# Designing a minibinder against an avidin family protein

How does a small helical protein grip a surface that mixes oily and charged side chains? This site on a bacterial avidin family protein spans helices, strands and loops, with leucines and methionines lying among arginines and acidic residues. Burying nonpolar surface is generally rewarded, but burying a charge costs it its water, so a binder has to balance the two.

Target sequence: MTTDLSGTWLGTYWHNGEPTRFEATLVQGGNGLSGRMQDDGPLGEAQVVGDIVGRKVSFSKTYIGAQSHSIDYAGTISEEGDSISGSWIIRGTRHSGNWEAKRGGDDLMQQLRRRMEQQTPVGAK

Starting binder, 94 residues: SLNLAKIIEEVFREIREELKPYMRRYPELKSWIRRNIEYVKEATEEEFAPEAGIPLSEEEFRIKKRVMKEVLLGYLRKKVERGIEELKRRKARQ

All structures and outcomes here come from prediction rather than measurement, and real binding may differ. Mutations always refer to the binder, and each variant is compared with the current lead, initially the starting design.

## 1. p.Tyr39Ile

Here is how p.Tyr39Ile fares: it is predicted to bind about the same. In this pose, neither side chain at this helix 2 position keeps a steady hold on the target. The current lead stands.

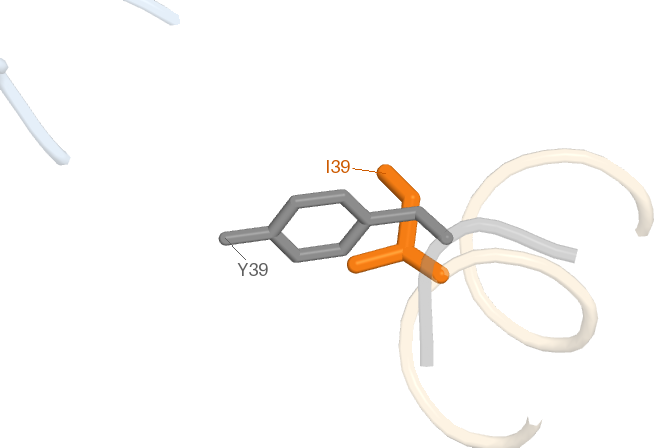
Close-up of p.Tyr39Ile, with the old side chain gray and the new one orange; target residues, otherwise blue, are too distant to appear. Dashes in these pictures mark polar contacts in a single prediction; only those that persist from model to model count as bonds in the text.

## 2. p.Ile63Arg

Put simply, p.Ile63Arg is expected to leave the binder sticking as before. On helix 3, packing against target Gln119 and Pro121 gives way to a hydrogen bond with the target's Met116 backbone. The trade appears even and is not kept.

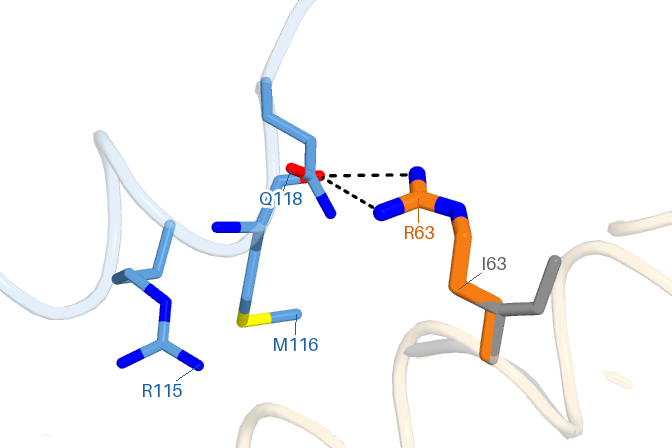
p.Ile63Arg beside target Arg115, Met116 and Gln118.

## 3. p.Ala92Arg

When p.Ala92Arg is evaluated for binding, the computed call is neutral. Neither alanine nor the much longer arginine engages the target from this end of helix 3, and alanine stays.

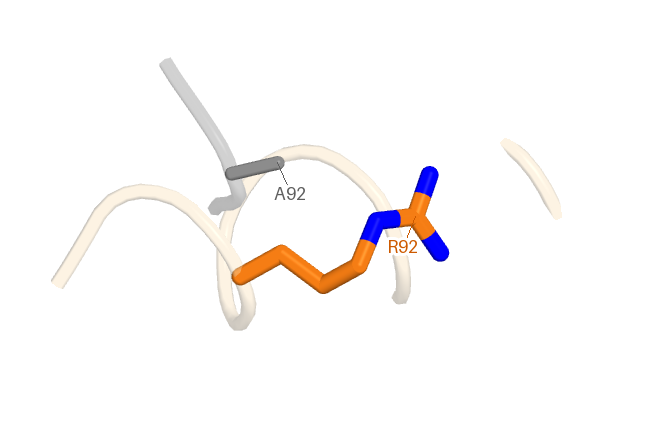
p.Ala92Arg, with no target residue near enough to draw.

## 4. p.Ala43Leu + p.Glu46His + p.Glu47Leu

For p.Ala43Leu + p.Glu46His + p.Glu47Leu, predicted binding is essentially unchanged from the current lead. Along helix 2, Leu43 adds target Thr25 and Val27 to its Met109 contact, while His46 only grazes target Ser6 and Gln28. Binder Leu47 gives up a salt bridge to target Arg113 and packs against it and Leu112. The extra packing brings no net gain, and the set is dropped.

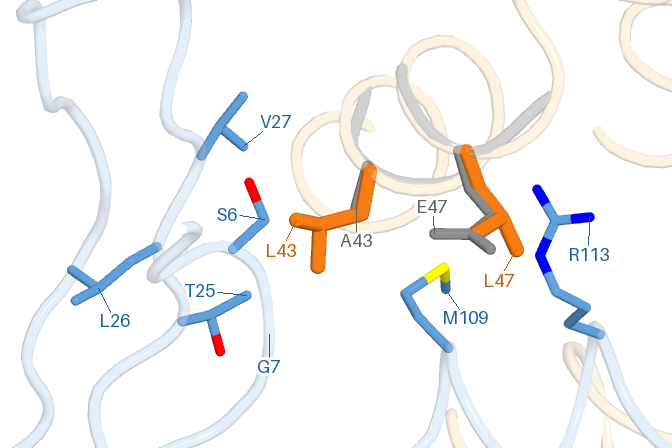
p.Ala43Leu and p.Glu47Leu among target residues including Thr25, Val27, Met109 and Arg113.

## 5. p.Phe48Tyr

With p.Phe48Tyr, modelled binding holds steady. The helix 2 ring still rests on target Leu112 and Arg113, though it loses Met116. The added hydroxyl seems tolerated but finds no hydrogen-bond partner on the target, and phenylalanine stays.

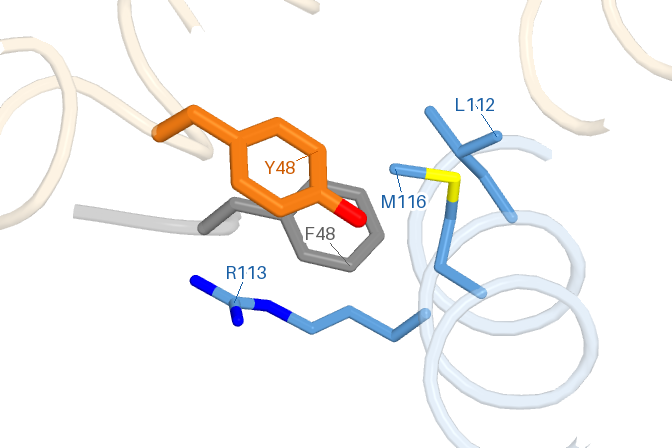
p.Phe48Tyr with target Leu112, Arg113 and Met116.

## 6. p.Ala43Leu

Checked in silico, p.Ala43Leu looks like a wash. Leucine touches only target Met109, just as alanine does, so added bulk alone reaches nothing new. The current lead is unchanged.

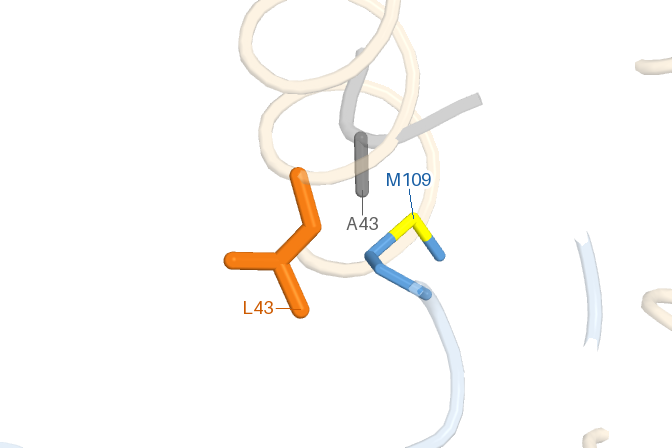
p.Ala43Leu next to target Met109.

## 7. p.Ile7Met + p.Phe61Tyr + p.Gly83Val

The story with p.Ile7Met + p.Phe61Tyr + p.Gly83Val is that predicted binding stays about the same. Met7, on helix 1, brushes target Met116. On helix 3, position 61 remains out of contact, and Val83 skims target Asp40 and Gly41 as glycine does. All three look peripheral, and none is kept.

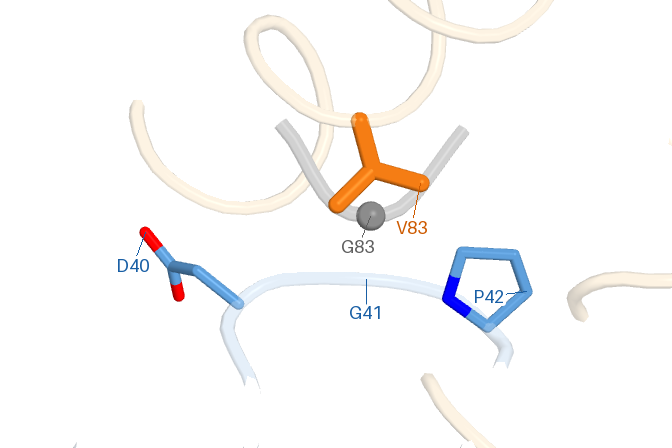
p.Gly83Val near target Asp40, Gly41 and Pro42.

## 8. p.Phe48Leu + p.Glu70Trp + p.Leu87Phe

In short, p.Phe48Leu + p.Glu70Trp + p.Leu87Phe is predicted to make the binder stick less tightly. In the current lead, Phe48 lies against target Leu112, Arg113 and Met116, Glu70 pairs with target Arg115, and Leu87 has no lasting contact. The variant cannot be placed reliably, so its contacts are unknown. Losing the ring or the salt bridge could be responsible, but no single mutation can be blamed. The set is discarded.

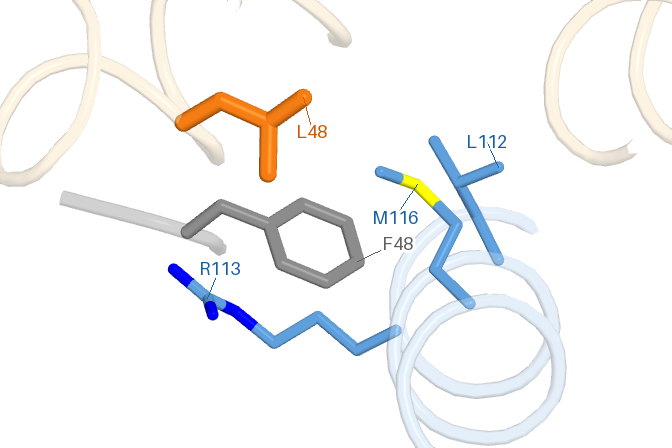
p.Phe48Leu with target Leu112, Arg113 and Met116.

## 9. p.Ile7Met + p.Glu45Arg + p.Pro50Glu

Evaluating p.Ile7Met + p.Glu45Arg + p.Pro50Glu gives a neutral binding prediction. Binder Met7 again just reaches target Met116, and helix 2 positions 45 and 50 have no stable target partner before or after. That may be why their altered charges matter little. Nothing is carried forward.

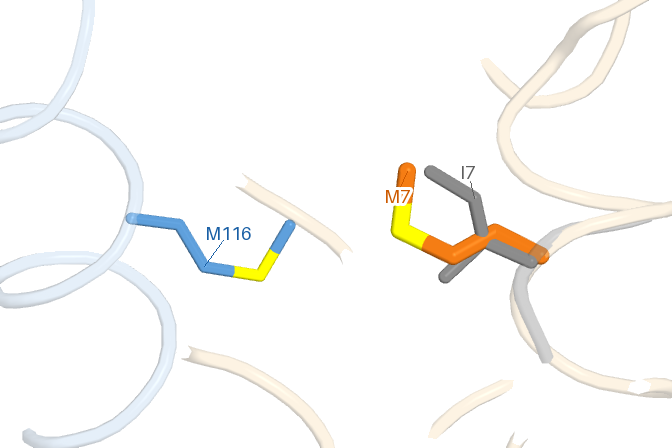
p.Ile7Met near target Met116.

## 10. p.Ala43Leu + p.Glu46His + p.Lys64Leu

For p.Ala43Leu + p.Glu46His + p.Lys64Leu, predicted binding is improved over the current lead. The binder shifts, and its Leu43 now covers target Ser6, Gly7 and Val27 as well as Met109. Where glutamate has no steady contact, His46 hydrogen-bonds to target Ser6 and the Gln28 backbone. On helix 3, Leu64 preserves lysine's packing against target Met116 without the charge.

Binder Trp32 and Asn36 also gain hydrogen bonds to target Gln38 and Arg36, respectively. Helix 2 seems to sit better on the target's strands, though this comparison credits only the whole set. All three mutations enter the current lead.

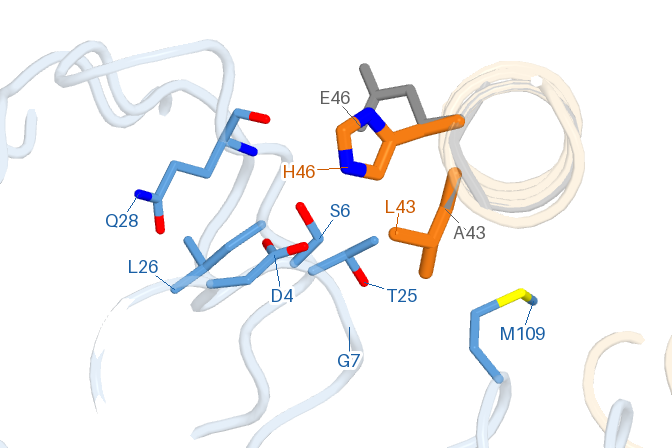
p.Ala43Leu and p.Glu46His with target residues including Ser6, Gly7, Gln28 and Met109.

## 11. p.Leu64Tyr

With p.Leu64Tyr, computed binding stays level. Tyrosine retains target Met116 and adds Gln119, while nearby binder residues pick up target Pro121. Either uncharged side chain apparently serves, and leucine remains.

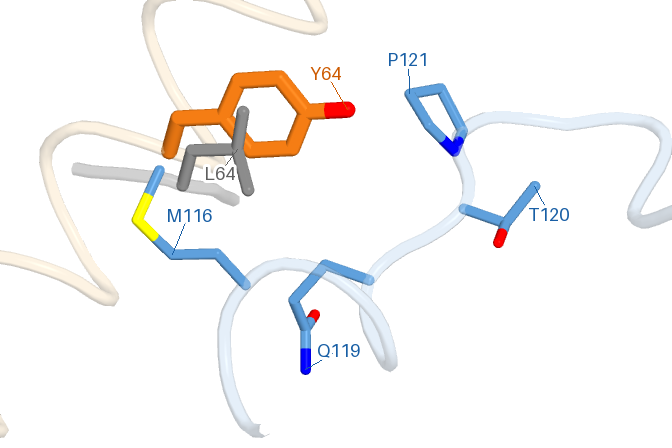
p.Leu64Tyr beside target Met116, Gln119, Thr120 and Pro121.

## 12. p.Glu47Leu

Checked computationally, p.Glu47Leu looks like an upgrade. The salt bridge to target Arg113 goes, but leucine keeps the packing against Met109 and Arg113 and adds Leu112. Binder Leu43 also reaches target Thr25. A patch of methionine, leucine and arginine's hydrocarbon stem plausibly suits leucine better than a carboxylate.

This becomes the current lead. It differs from the neutral variant 4 only by p.Lys64Leu, suggesting that the helix 2 mutations pay off once the binder's Lys64 is replaced.

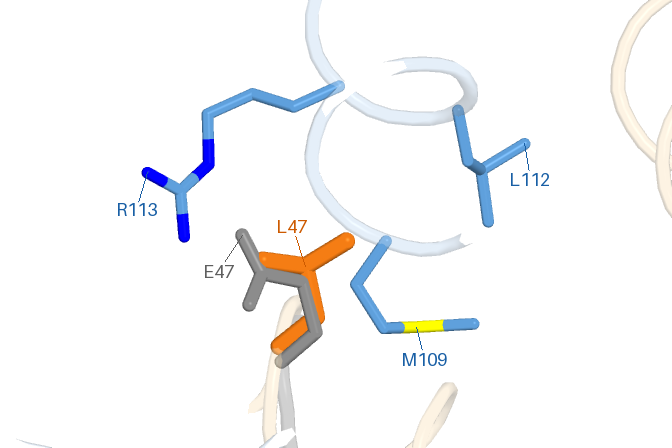
p.Glu47Leu against target Met109, Leu112 and Arg113.

## 13. p.Tyr39Ile

Here is how p.Tyr39Ile fares in this background: it is predicted to bind far better. Tyrosine leans on target Gly35 and Arg36, whereas isoleucine settles onto Thr25 and Val27, which binder Leu43 also touches. The compact, branched side chain probably completes a nonpolar cluster on the strand.

The same mutation is neutral in variant 1, where position 39 does not engage the target, so a mutation's value can depend on its context. Ile39 joins the current lead.

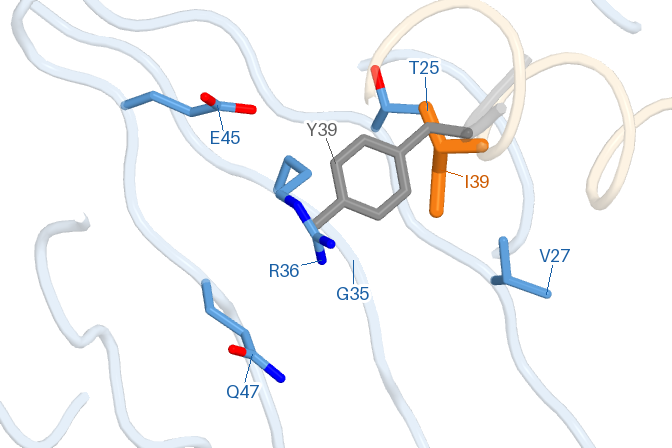
p.Tyr39Ile with target residues including Thr25, Val27, Gly35 and Arg36.

## 14. p.Arg35Met

Put simply, p.Arg35Met is expected to make the binder stick far less tightly. On helix 2, arginine packs against target Glu45 and Ile64 and forms a salt bridge with that glutamate, despite the target's positive Arg36 nearby. Methionine keeps the packing and removes the repulsion but loses the bridge. Binder Arg82 also loses its pairing with target Glu23. The ion pairs apparently outweigh the repulsion, and Arg35 stays.

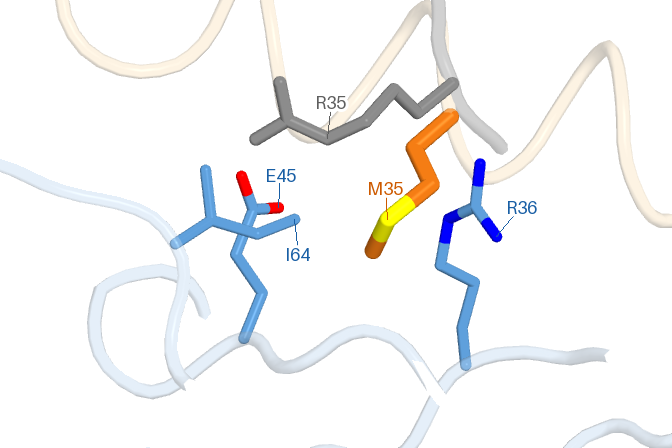
p.Arg35Met among target Arg36, Glu45 and Ile64.

## 15. p.Trp32Phe

When p.Trp32Phe is evaluated for binding, the predicted call is unfavorable. Both rings, on helix 2, contact target Pro42 and Glu45, and phenylalanine adds the target's Leu43. However, it lacks the indole NH and loses the hydrogen bond and packing with target Gln38, a likely cause of the decline. Trp32 is retained.

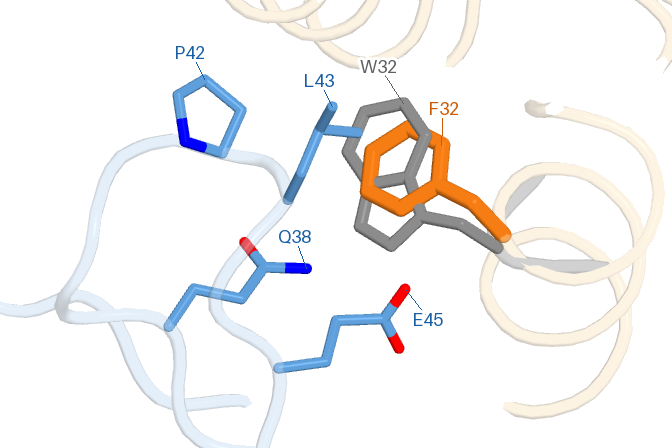
p.Trp32Phe with target Gln38, Pro42, Leu43 and Glu45.

## 16. p.Leu43Lys

For p.Leu43Lys, modelled binding is greatly weakened relative to the current lead. Lysine keeps target Met109 and finds a salt bridge with Glu23, but abandons Ser6, Gly7, Thr25 and Val27. The binder moves, and its Trp32 loses the hydrogen bond to target Gln38. One new ion pair seems a poor return for disrupting the nonpolar cluster, and leucine stays.

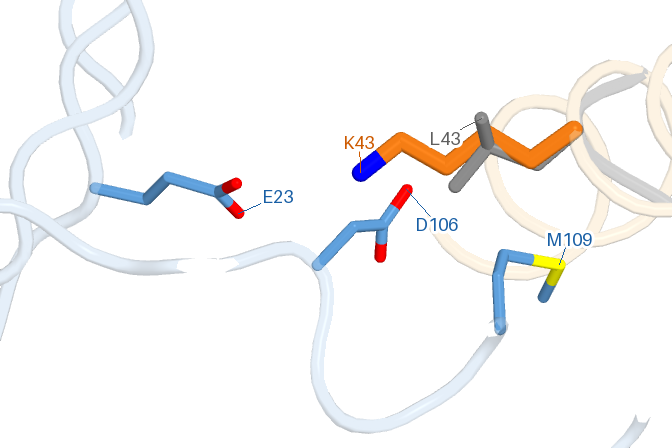
p.Leu43Lys near target Glu23, Asp106 and Met109.

## What this target wants from a binder

The best design is variant 13, carrying p.Tyr39Ile + p.Ala43Leu + p.Glu46His + p.Glu47Leu + p.Lys64Leu. It is predicted to bind far better than the start, with a confidently modelled interface.

Final sequence: SLNLAKIIEEVFREIREELKPYMRRYPELKSWIRRNIEIVKELTEHLFAPEAGIPLSEEEFRILKRVMKEVLLGYLRKKVERGIEELKRRKARQ

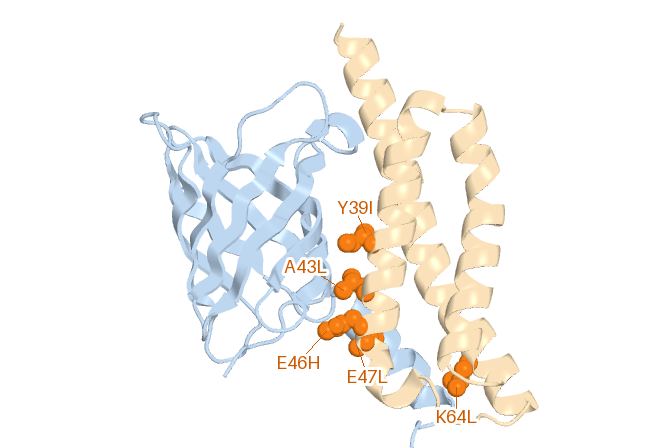
The final complex, with the target pale blue, the binder pale orange and the mutated side chains as orange spheres.

The predictions favor an aliphatic stripe on binder helix 2: Ile39 and Leu43 over target Thr25 and Val27, and Leu47 against target Met109 and Leu112. Beside it, binder His46 hydrogen-bonds to target Asp4 and Ser6, while an uncharged residue at binder position 64 covers target Met116. These features appear to work in combination. Binder Phe48, Val67, Met68, Val71, Leu72 and Tyr75 supply further packing along the target helix, although of these only position 48 is varied.

Around that core, the predictions favor specific polar partners, especially binder Arg35 for target Glu45 and binder Trp32 for target Gln38. They disfavor removing either partner, placing lysine at binder position 43, or combining p.Phe48Leu + p.Glu70Trp + p.Leu87Phe. Mutations at positions that stay clear of the target are expected to offer little.